Fitting a nanobody to 3-dehydroquinate dehydratase

This site on bacterial 3-dehydroquinate dehydratase poses a mixed chemical problem. An N-terminal tail, the end of a helix and a neighboring strand present both greasy side chains and polar backbone, so a binder has to cover the former without leaving the latter short of hydrogen-bond partners. All structures and binding effects here are computed, not measured.

Target sequence: MNGAFDMTKVLVVHGAGINMRGKFQVEIFGTATMDDYTKQINEYASALGVEVEIFHSNIEGEVINKFYEAHEEGFDGAIINPAGYSSGHPALAAAITQVSFPTIEVHISNPAARGGSSEIAPACKGVITGFGLFGYNIALKGILDMSS

Starting nanobody: QVQLVESGGGSVQAGGSLRLSCVASGDTSSIAAIGWFRQAPGKEREGVAALNLIRDTTYYADSVKGRFTVSLDNAKNTVYLQMNSLKPEDTALYYCAANVAVIDESGYSKIKEYWGQGTQVTVSA

In silico complex, binder last:
């Protein structure tokens, strides 16, 4: 049935520490909380006719399992804001590489401006940094274009 | 909420034509895709022709390509299925369906399906 309408479903993963947005490092990431992220992402997705599932865990294995579940359920793409998973997590990077759909990495700020880098980035189709919450809208549009 | 009302079904001899109409009402600005499905007795329901309004693409099942045309009149919120060169194997209950992007009670963007009641098309040999 779904082939005739060709609707897009996207997994959004928030990595380690995102649950403390709005409380920690406010001068870098702003005052928006994870609930605010969820609200804004769903508003972007709805305007684009995209279904999203948003998931956060501070336990790497749960994030890895979530990528594999999305693969088995036939998701069309993923967005990851890795935060604390940006370095030292080769198993997560491997999961992102192995699933059938592309993943776009998103950061609120620009880590490179602070000397940071991401070991998740090589597993992703693209990386968007420094646009605040609007980065999720850009990523959703990117996934939508790739699935056409 | 979206309501879909089909019309234009009926009986016709092979080689004939019919035009189905589907009038959409309610929150129609949120429709992401709309189109036609059919179910023949003893068979699974299949997609026939559909418009994806987000990607601006059109779908046709292989069995109807070149014979059927789906179109939209935005001013009337009406989707048409023009069925030409009809065959007995086109006999089925034809449904209008729409996918609507909504934010659910938990605040998540979901795709909801809306279906009409169906209109019968019968093609005799």
């Amino acid at each position: 049935m779904n082939g005739a309408f060709d609707m897009t479903k996207v997994l959004v993963v928030h990595g380690a520490g995102i649950n403390m947005r709005g409380k920690f490092q406010v001068e870098i990431f702003g005052t928006a909380t994870m609930d605010d992220y969820t609200k804004q992402i769903n508003e972007y997705a709805s305007a684009l006719g995209v279904e999203v599932e948003i998931f956060h865990s501070n336990i790497e294995g749960e994030v890895i399992n979530k990528f594999y579940e999305a693969h088995e359920e036939g998701f069309d793409g993923a967005i990851i804001n890795p935060a604390g998973y940006s370095s030292g997590h080769p198993a997560l990077a491997a999961a992102i590489t192995q699933v059938s759909f592309p993943t776009i990495e998103v950061h609120i700020s620009n880590p490179a401006a602070r000397g940071g880098s991401s070991e998740i980035a090589p597993a992703c189709k693209g990386v968007i940094t420094g646009f605040g919450l609007f980065g999720y809208n850009i990523a959703l549009k990117g996934i939508l274009d790739m699935s056409s | 909420q979206v309501q879909l009302v089909e019309s234009g079904g009926g009986s016709v001899q092979a080689g004939g034509s019919l035009r189905l109409s589907c009038v959409a009402s309610g929150d129609t600005s949120s429709i992401a895709a709309i189109g036609w499905f059919r179910q023949a007795p003893g068979k699974e329901r299949e997609g026939v022709a559909a418009l994806n309004l987000i990607r601006d693409t059109t779908y046709y099942a292989d069995s109807v390509k070149g014979r059927f045309t789906v179109s939209l009149d935005n001013a009337k919120n009406t989707v048409y299925l023009q069925m030409n060169s009809l065959k007995p194997e086109d006999t089925a209950l034809y449904y209008c369906a729409a996918n609507v992007a909504v934010i659910d009670e938990s605040g998540y963007s979901k795709i909801k399906e809306y279906w009409g009641q169906g209109t019968q098309v019968t093609v005799s040999a």

Numbering runs sequentially along each chain, with no antibody scheme. Each round modifies the baseline, meaning the best design so far.

1. Under I54L, the predicted affinity of this binder hardly moves. In CDR2, the binder's isoleucine touches target L48, G49 and L144, while leucine reaches only L48. Binder R55 also loses its salt bridge to target D6, but binder I111 gains contacts with target G49 and E51, which may compensate. The baseline keeps isoleucine.

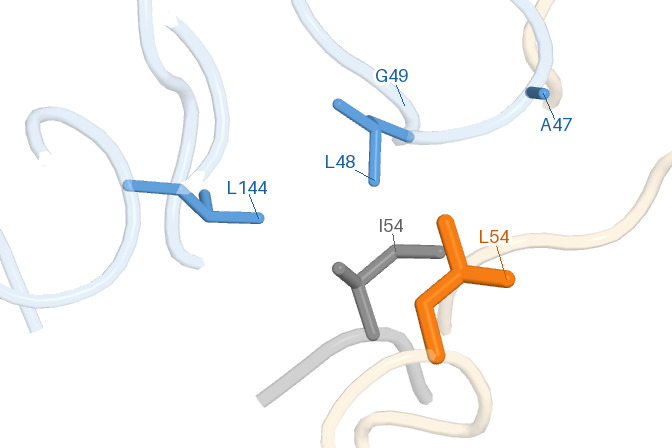
I54L near target L48, G49 and L144, with the old side chain gray, the new one orange and target residues blue. Throughout, dashed lines are the polar contacts of just the one model drawn; the text goes by what most predictions agree on, which may be fewer bonds.

2. Let's talk about I103G. It badly hurts predicted binding. This CDR3 isoleucine rests against N42 and S46 on the target helix, and with glycine there is no reliable model of the complex. Removing the side chain probably both costs packing and loosens the loop, and I103 stays.

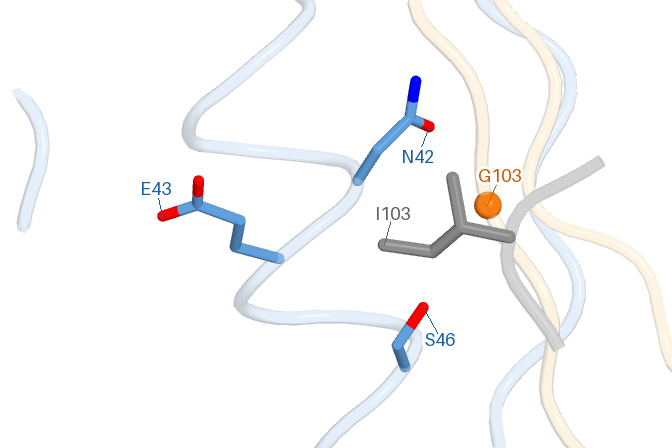
I103G beside target N42, E43 and S46.

3. The effect of N99T on computed binding is neutral. Both of these small polar side chains fit against target F5 and M7 from CDR3. Framework F37 loses contact with target M1 at no apparent cost. The baseline is unchanged.

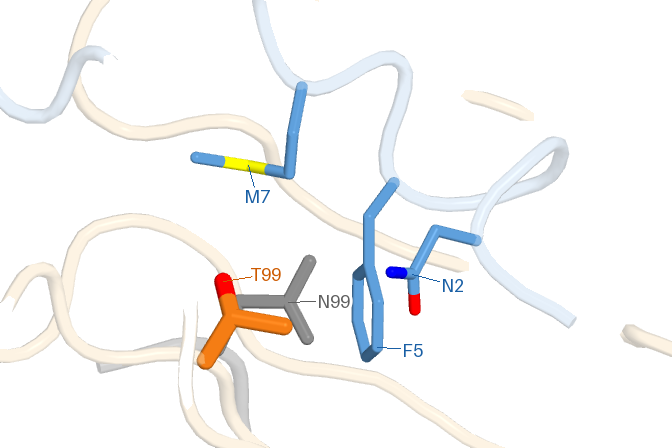
N99T with target F5 and M7.

4. Within the binder, the Y59D change increases predicted affinity for the target. The CDR2 tyrosine simply leans on target A4, whereas aspartate also hydrogen-bonds to its backbone. Binder N52 shifts its hydrogen bond from the backbone of target F5 to that of A4. A carboxylate is a good partner for an exposed backbone NH, which plausibly explains the gain. D59 joins the baseline.

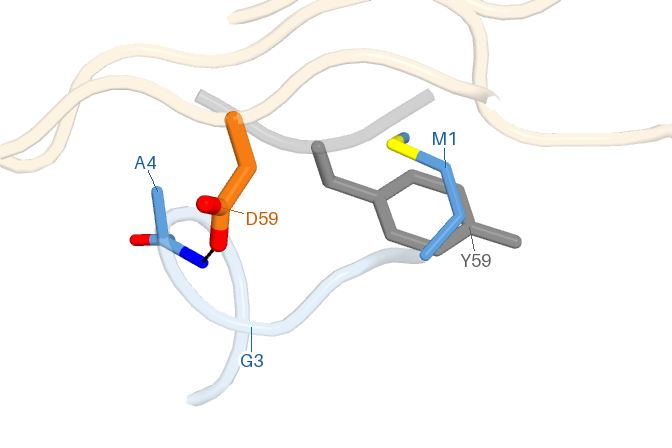
Y59D alongside target M1, G3 and A4.

5. For the binder carrying S109T, modelled association is disfavored relative to the baseline. This CDR3 serine sits against target N42, A45 and S46 and hydrogen-bonds to the backbone of S46 and V50. Threonine trades those two bonds for new ones to target N42 and V52, and binder I103 loses target S46. The extra methyl may shift how the loop sits. Serine stays.

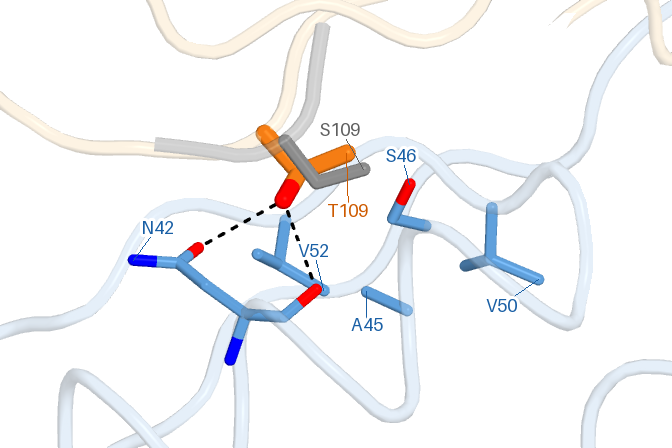
S109T among target N42, A45, S46, V50 and V52.

6. Under I111N, expected affinity stays about level. Asparagine keeps this CDR3 position's contact with target M7 and gives up G49, while binder A101 picks up target M7. A hydrophobic side chain seems optional here, but the baseline retains I111.

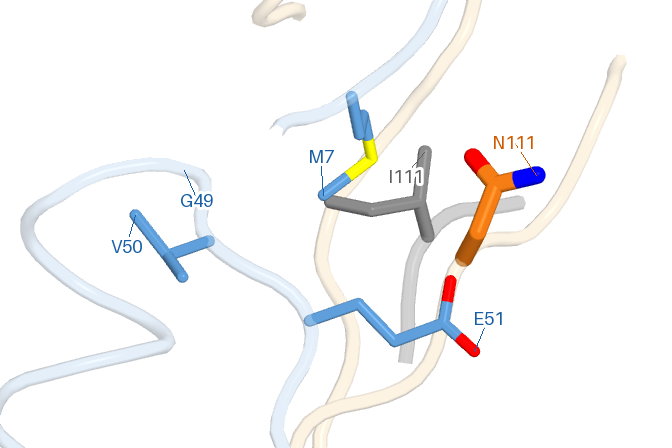
I111N next to target M7, G49 and E51.

7. Let's talk about A98G, N99Y and G107F together. They sharply hurt predicted binding, leave no dependable docking arrangement and are dropped. In the baseline CDR3, A98 grazes target F5, N99 now hydrogen-bonds to the F5 backbone, and the G107 backbone bonds to target N42. The new rings may crowd these spots, but no single substitution can be blamed.

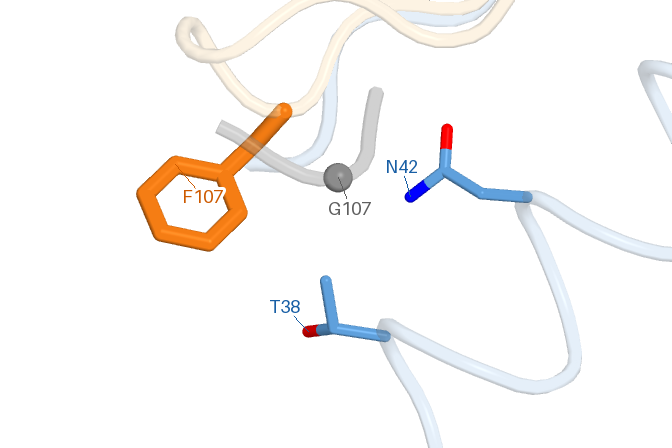
G107F overlaid on the earlier design's pose, near target T38 and N42.

8. The combined effect of A98P, I103R and K110Y on computed binding is strongly negative. No convincing bound pose emerges, and the baseline stands. Tyrosine cannot reproduce the salt bridge from binder K110 to target E51, arginine replaces the isoleucine lying on target N42 and S46, and proline may distort the base of CDR3. Any of these could contribute.

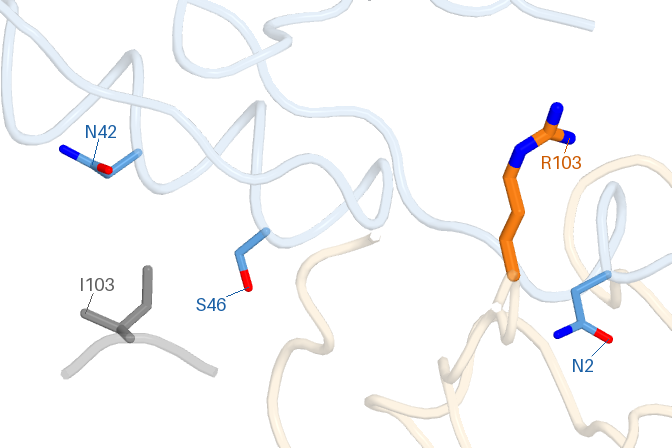
I103R overlaid on the earlier design's pose, with target N42 and S46.

9. Within the binder, the S109L change greatly decreases predicted affinity. Leucine bonds through its backbone to target N42 and V52, but its side chain cannot replace serine's hydrogen bonds to target S46 and V50. Binder A101 and I103 also lose target S46. Bulky hydrocarbon seems poorly suited to this patch of polar backbone, and the substitution is discarded.

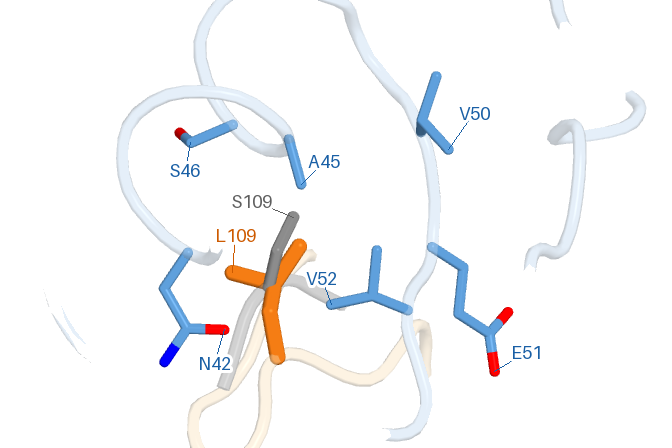
S109L among target N42, A45, S46, V50 and V52.

10. For the binder carrying N99V, predicted association is less favorable than for the baseline. Valine still touches target F5 and M7 but cannot hydrogen-bond to the F5 backbone. That likely matters: threonine was tolerated in round 3, but it is polar, and N99 had no such bond to lose in that design. Asparagine stays.

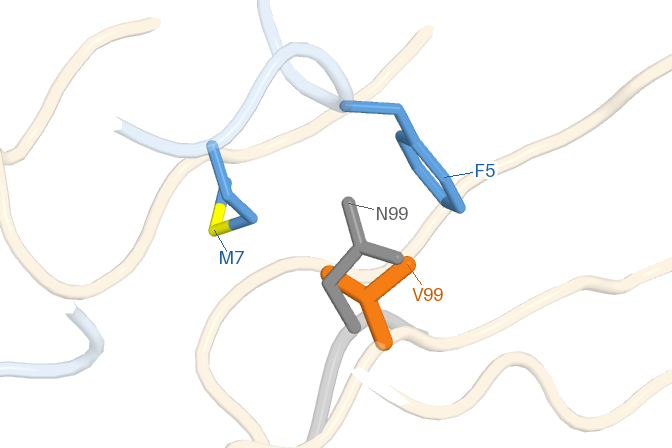
N99V beside target F5 and M7.

11. Under I103Y, modelled affinity moves downward. Tyrosine contacts target N42 and S46, as isoleucine does, but binder S109 loses both its packing and its hydrogen bond with target S46. The cost appears indirect, with the ring disturbing another part of the loop. The baseline is unchanged.

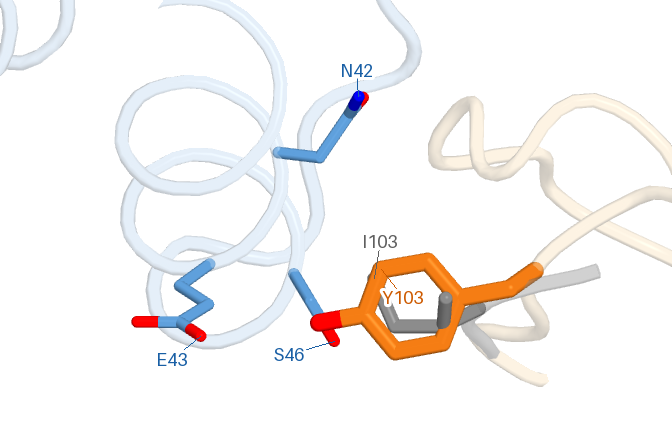
I103Y against target N42, E43 and S46.

12. Let's talk about I103M, Y108T and K110E. This CDR3 set severely hurts predicted binding, and the binder cannot be placed with confidence. It removes the ring that touches target I54, alters the helix contact, and puts a negative charge where lysine pairs with target E51. Repulsion is a reasonable suspect, though it is not tested alone. None of the set is kept.

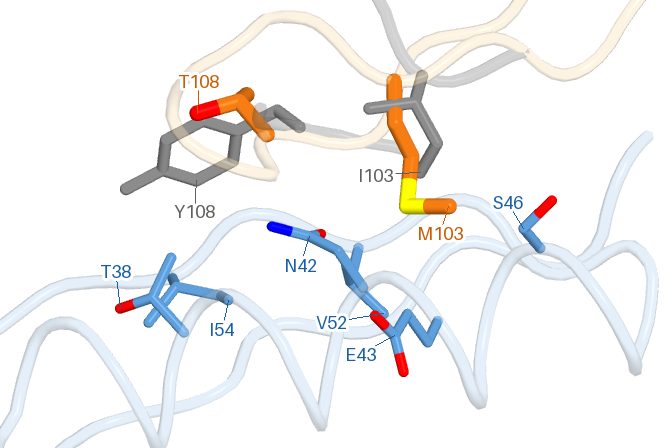
I103M and Y108T with target T38, N42, S46 and I54.

13. The effect of D59R, A98S and S109W on expected binding is heavily negative. There is no trustworthy pose to inspect, so the explanation is tentative. Arginine removes the carboxylate that engages the target A4 backbone, and tryptophan may be too large for the space by target A45 and S46. The baseline holds.

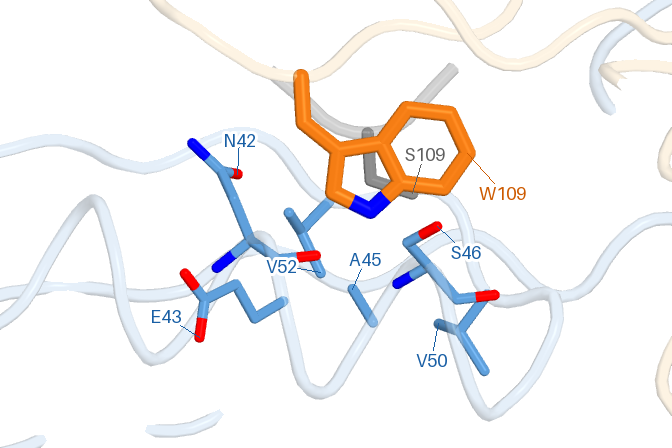
S109W near target N42, A45, S46 and V50.

14. Within the binder, the I103R, Y108H and S109N changes together increase predicted affinity. H108 keeps tyrosine's contact with target I54, adds E53 and hydrogen-bonds to the I54 backbone. N109 retains the bond to target V50, loses the one to S46 and pairs backbone to backbone with V52, which binder K110 now engages too. R103 gives up target S46 but bonds to the N42 backbone. Closer pairing with the target strand may be the reason, though the credit belongs to the set. All three enter the baseline.

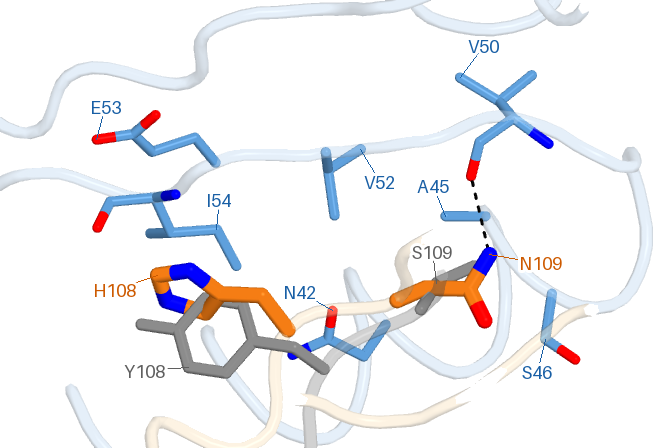
S109N and Y108H along target N42, V50, V52, E53 and I54.

15. For the binder carrying A33F, I34V and L51N, computed association is strongly disfavored relative to the baseline. In CDR1, alanine touches only target F5, while phenylalanine also reaches A4 and M7. However, binder N52 loses its hold on target A4. Binder I34 and L51 scarcely meet the target, so replacing them may instead disturb the nanobody's own packing. The set is dropped.

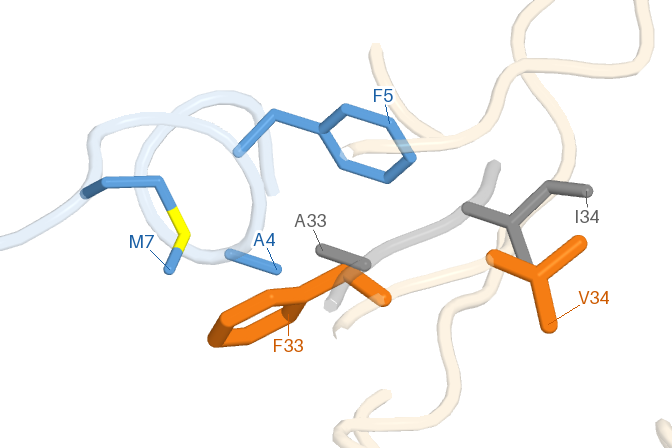
A33F and I34V by target A4, F5 and M7.

16. Under A101R, predicted affinity moves upward. This CDR3 alanine has no consistent target contact in the baseline. Arginine reaches target S46, lies against it and hydrogen-bonds to its backbone. Carbonyls near a helix's C-terminal end often welcome a positively charged donor, which may be the benefit here. R101 is carried forward.

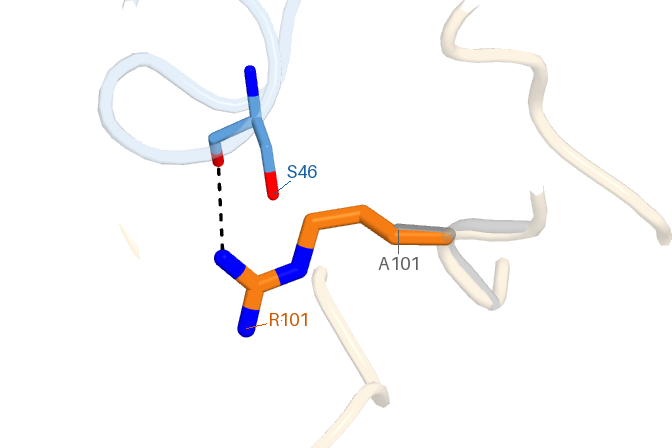
A101R with target S46.

17. Let's talk about I54Y. It hurts modelled binding by a large margin. The CDR2 tyrosine keeps target L48 and adds G49, but framework F37 and A61 lose target N2 and M1, respectively. Binder R101 also switches its bond from the backbone of target S46 to the side chain. The ring may nudge the whole binder, although these shifts hardly explain so large a drop. Isoleucine stays.

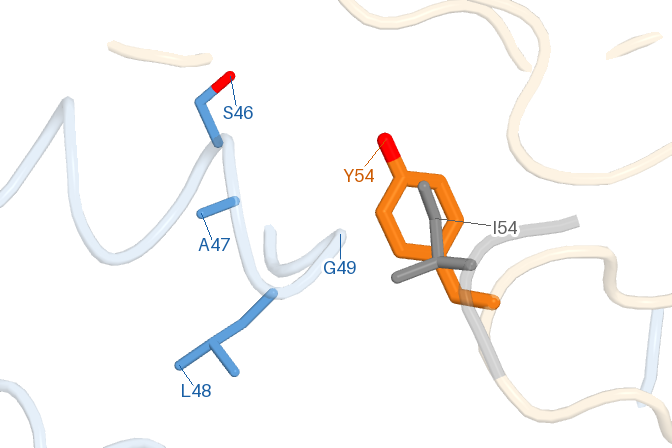
I54Y near target S46, L48 and G49.

18. The effect of N99D on predicted binding is negative. Aspartate preserves packing with target F5 and M7 but loses the bond to the F5 backbone, probably because it lacks asparagine's donor group. Binder D59 also moves from target A4 to N2. The baseline keeps N99.

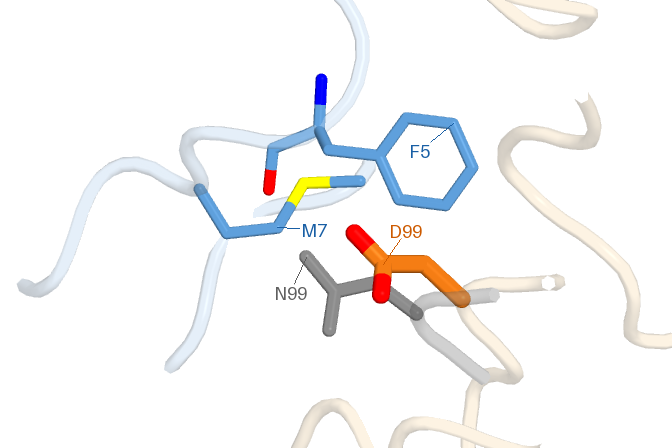
N99D next to target F5 and M7.

The best design overall comes from round 16 and carries Y59D, A101R, I103R, Y108H and S109N. It is predicted to bind far better than the starting nanobody, and its interface is modelled with confidence.

Final sequence: QVQLVESGGGSVQAGGSLRLSCVASGDTSSIAAIGWFRQAPGKEREGVAALNLIRDTTDYADSVKGRFTVSLDNAKNTVYLQMNSLKPEDTALYYCAANVRVRDESGHNKIKEYWGQGTQVTVSA

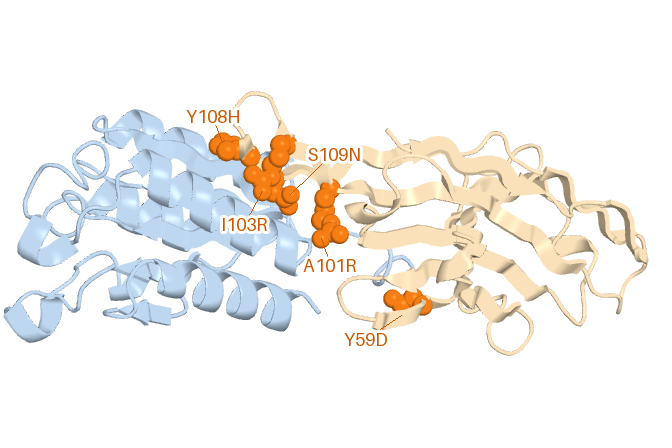
The final complex, with the target pale blue, the binder pale orange and side chains that differ from the start as orange spheres.

So what does this target want? At the tail, the predictions favor compact packing supported by hydrogen bonds to the backbone. Binder A33, F37, A50 and A97 surround target F5, while binder N52, D59 and N99 engage the target backbone from G3 to F5. Aspartate is preferred to tyrosine at 59, and asparagine to valine or aspartate at 99. Binder position 54 suits an aliphatic isoleucine or leucine against target L48.

Along the helix and strand, the predictions favor a polar CDR3. Arginine at 101 helps as a single substitution by reaching target S46. Binder R103, H108 and N109 are supported only as a group, alongside a retained K110 facing target E51. The substitutions to avoid, judging by the single-change predictions, are glycine or tyrosine at binder position 103, threonine or leucine at 109, and tyrosine at 54.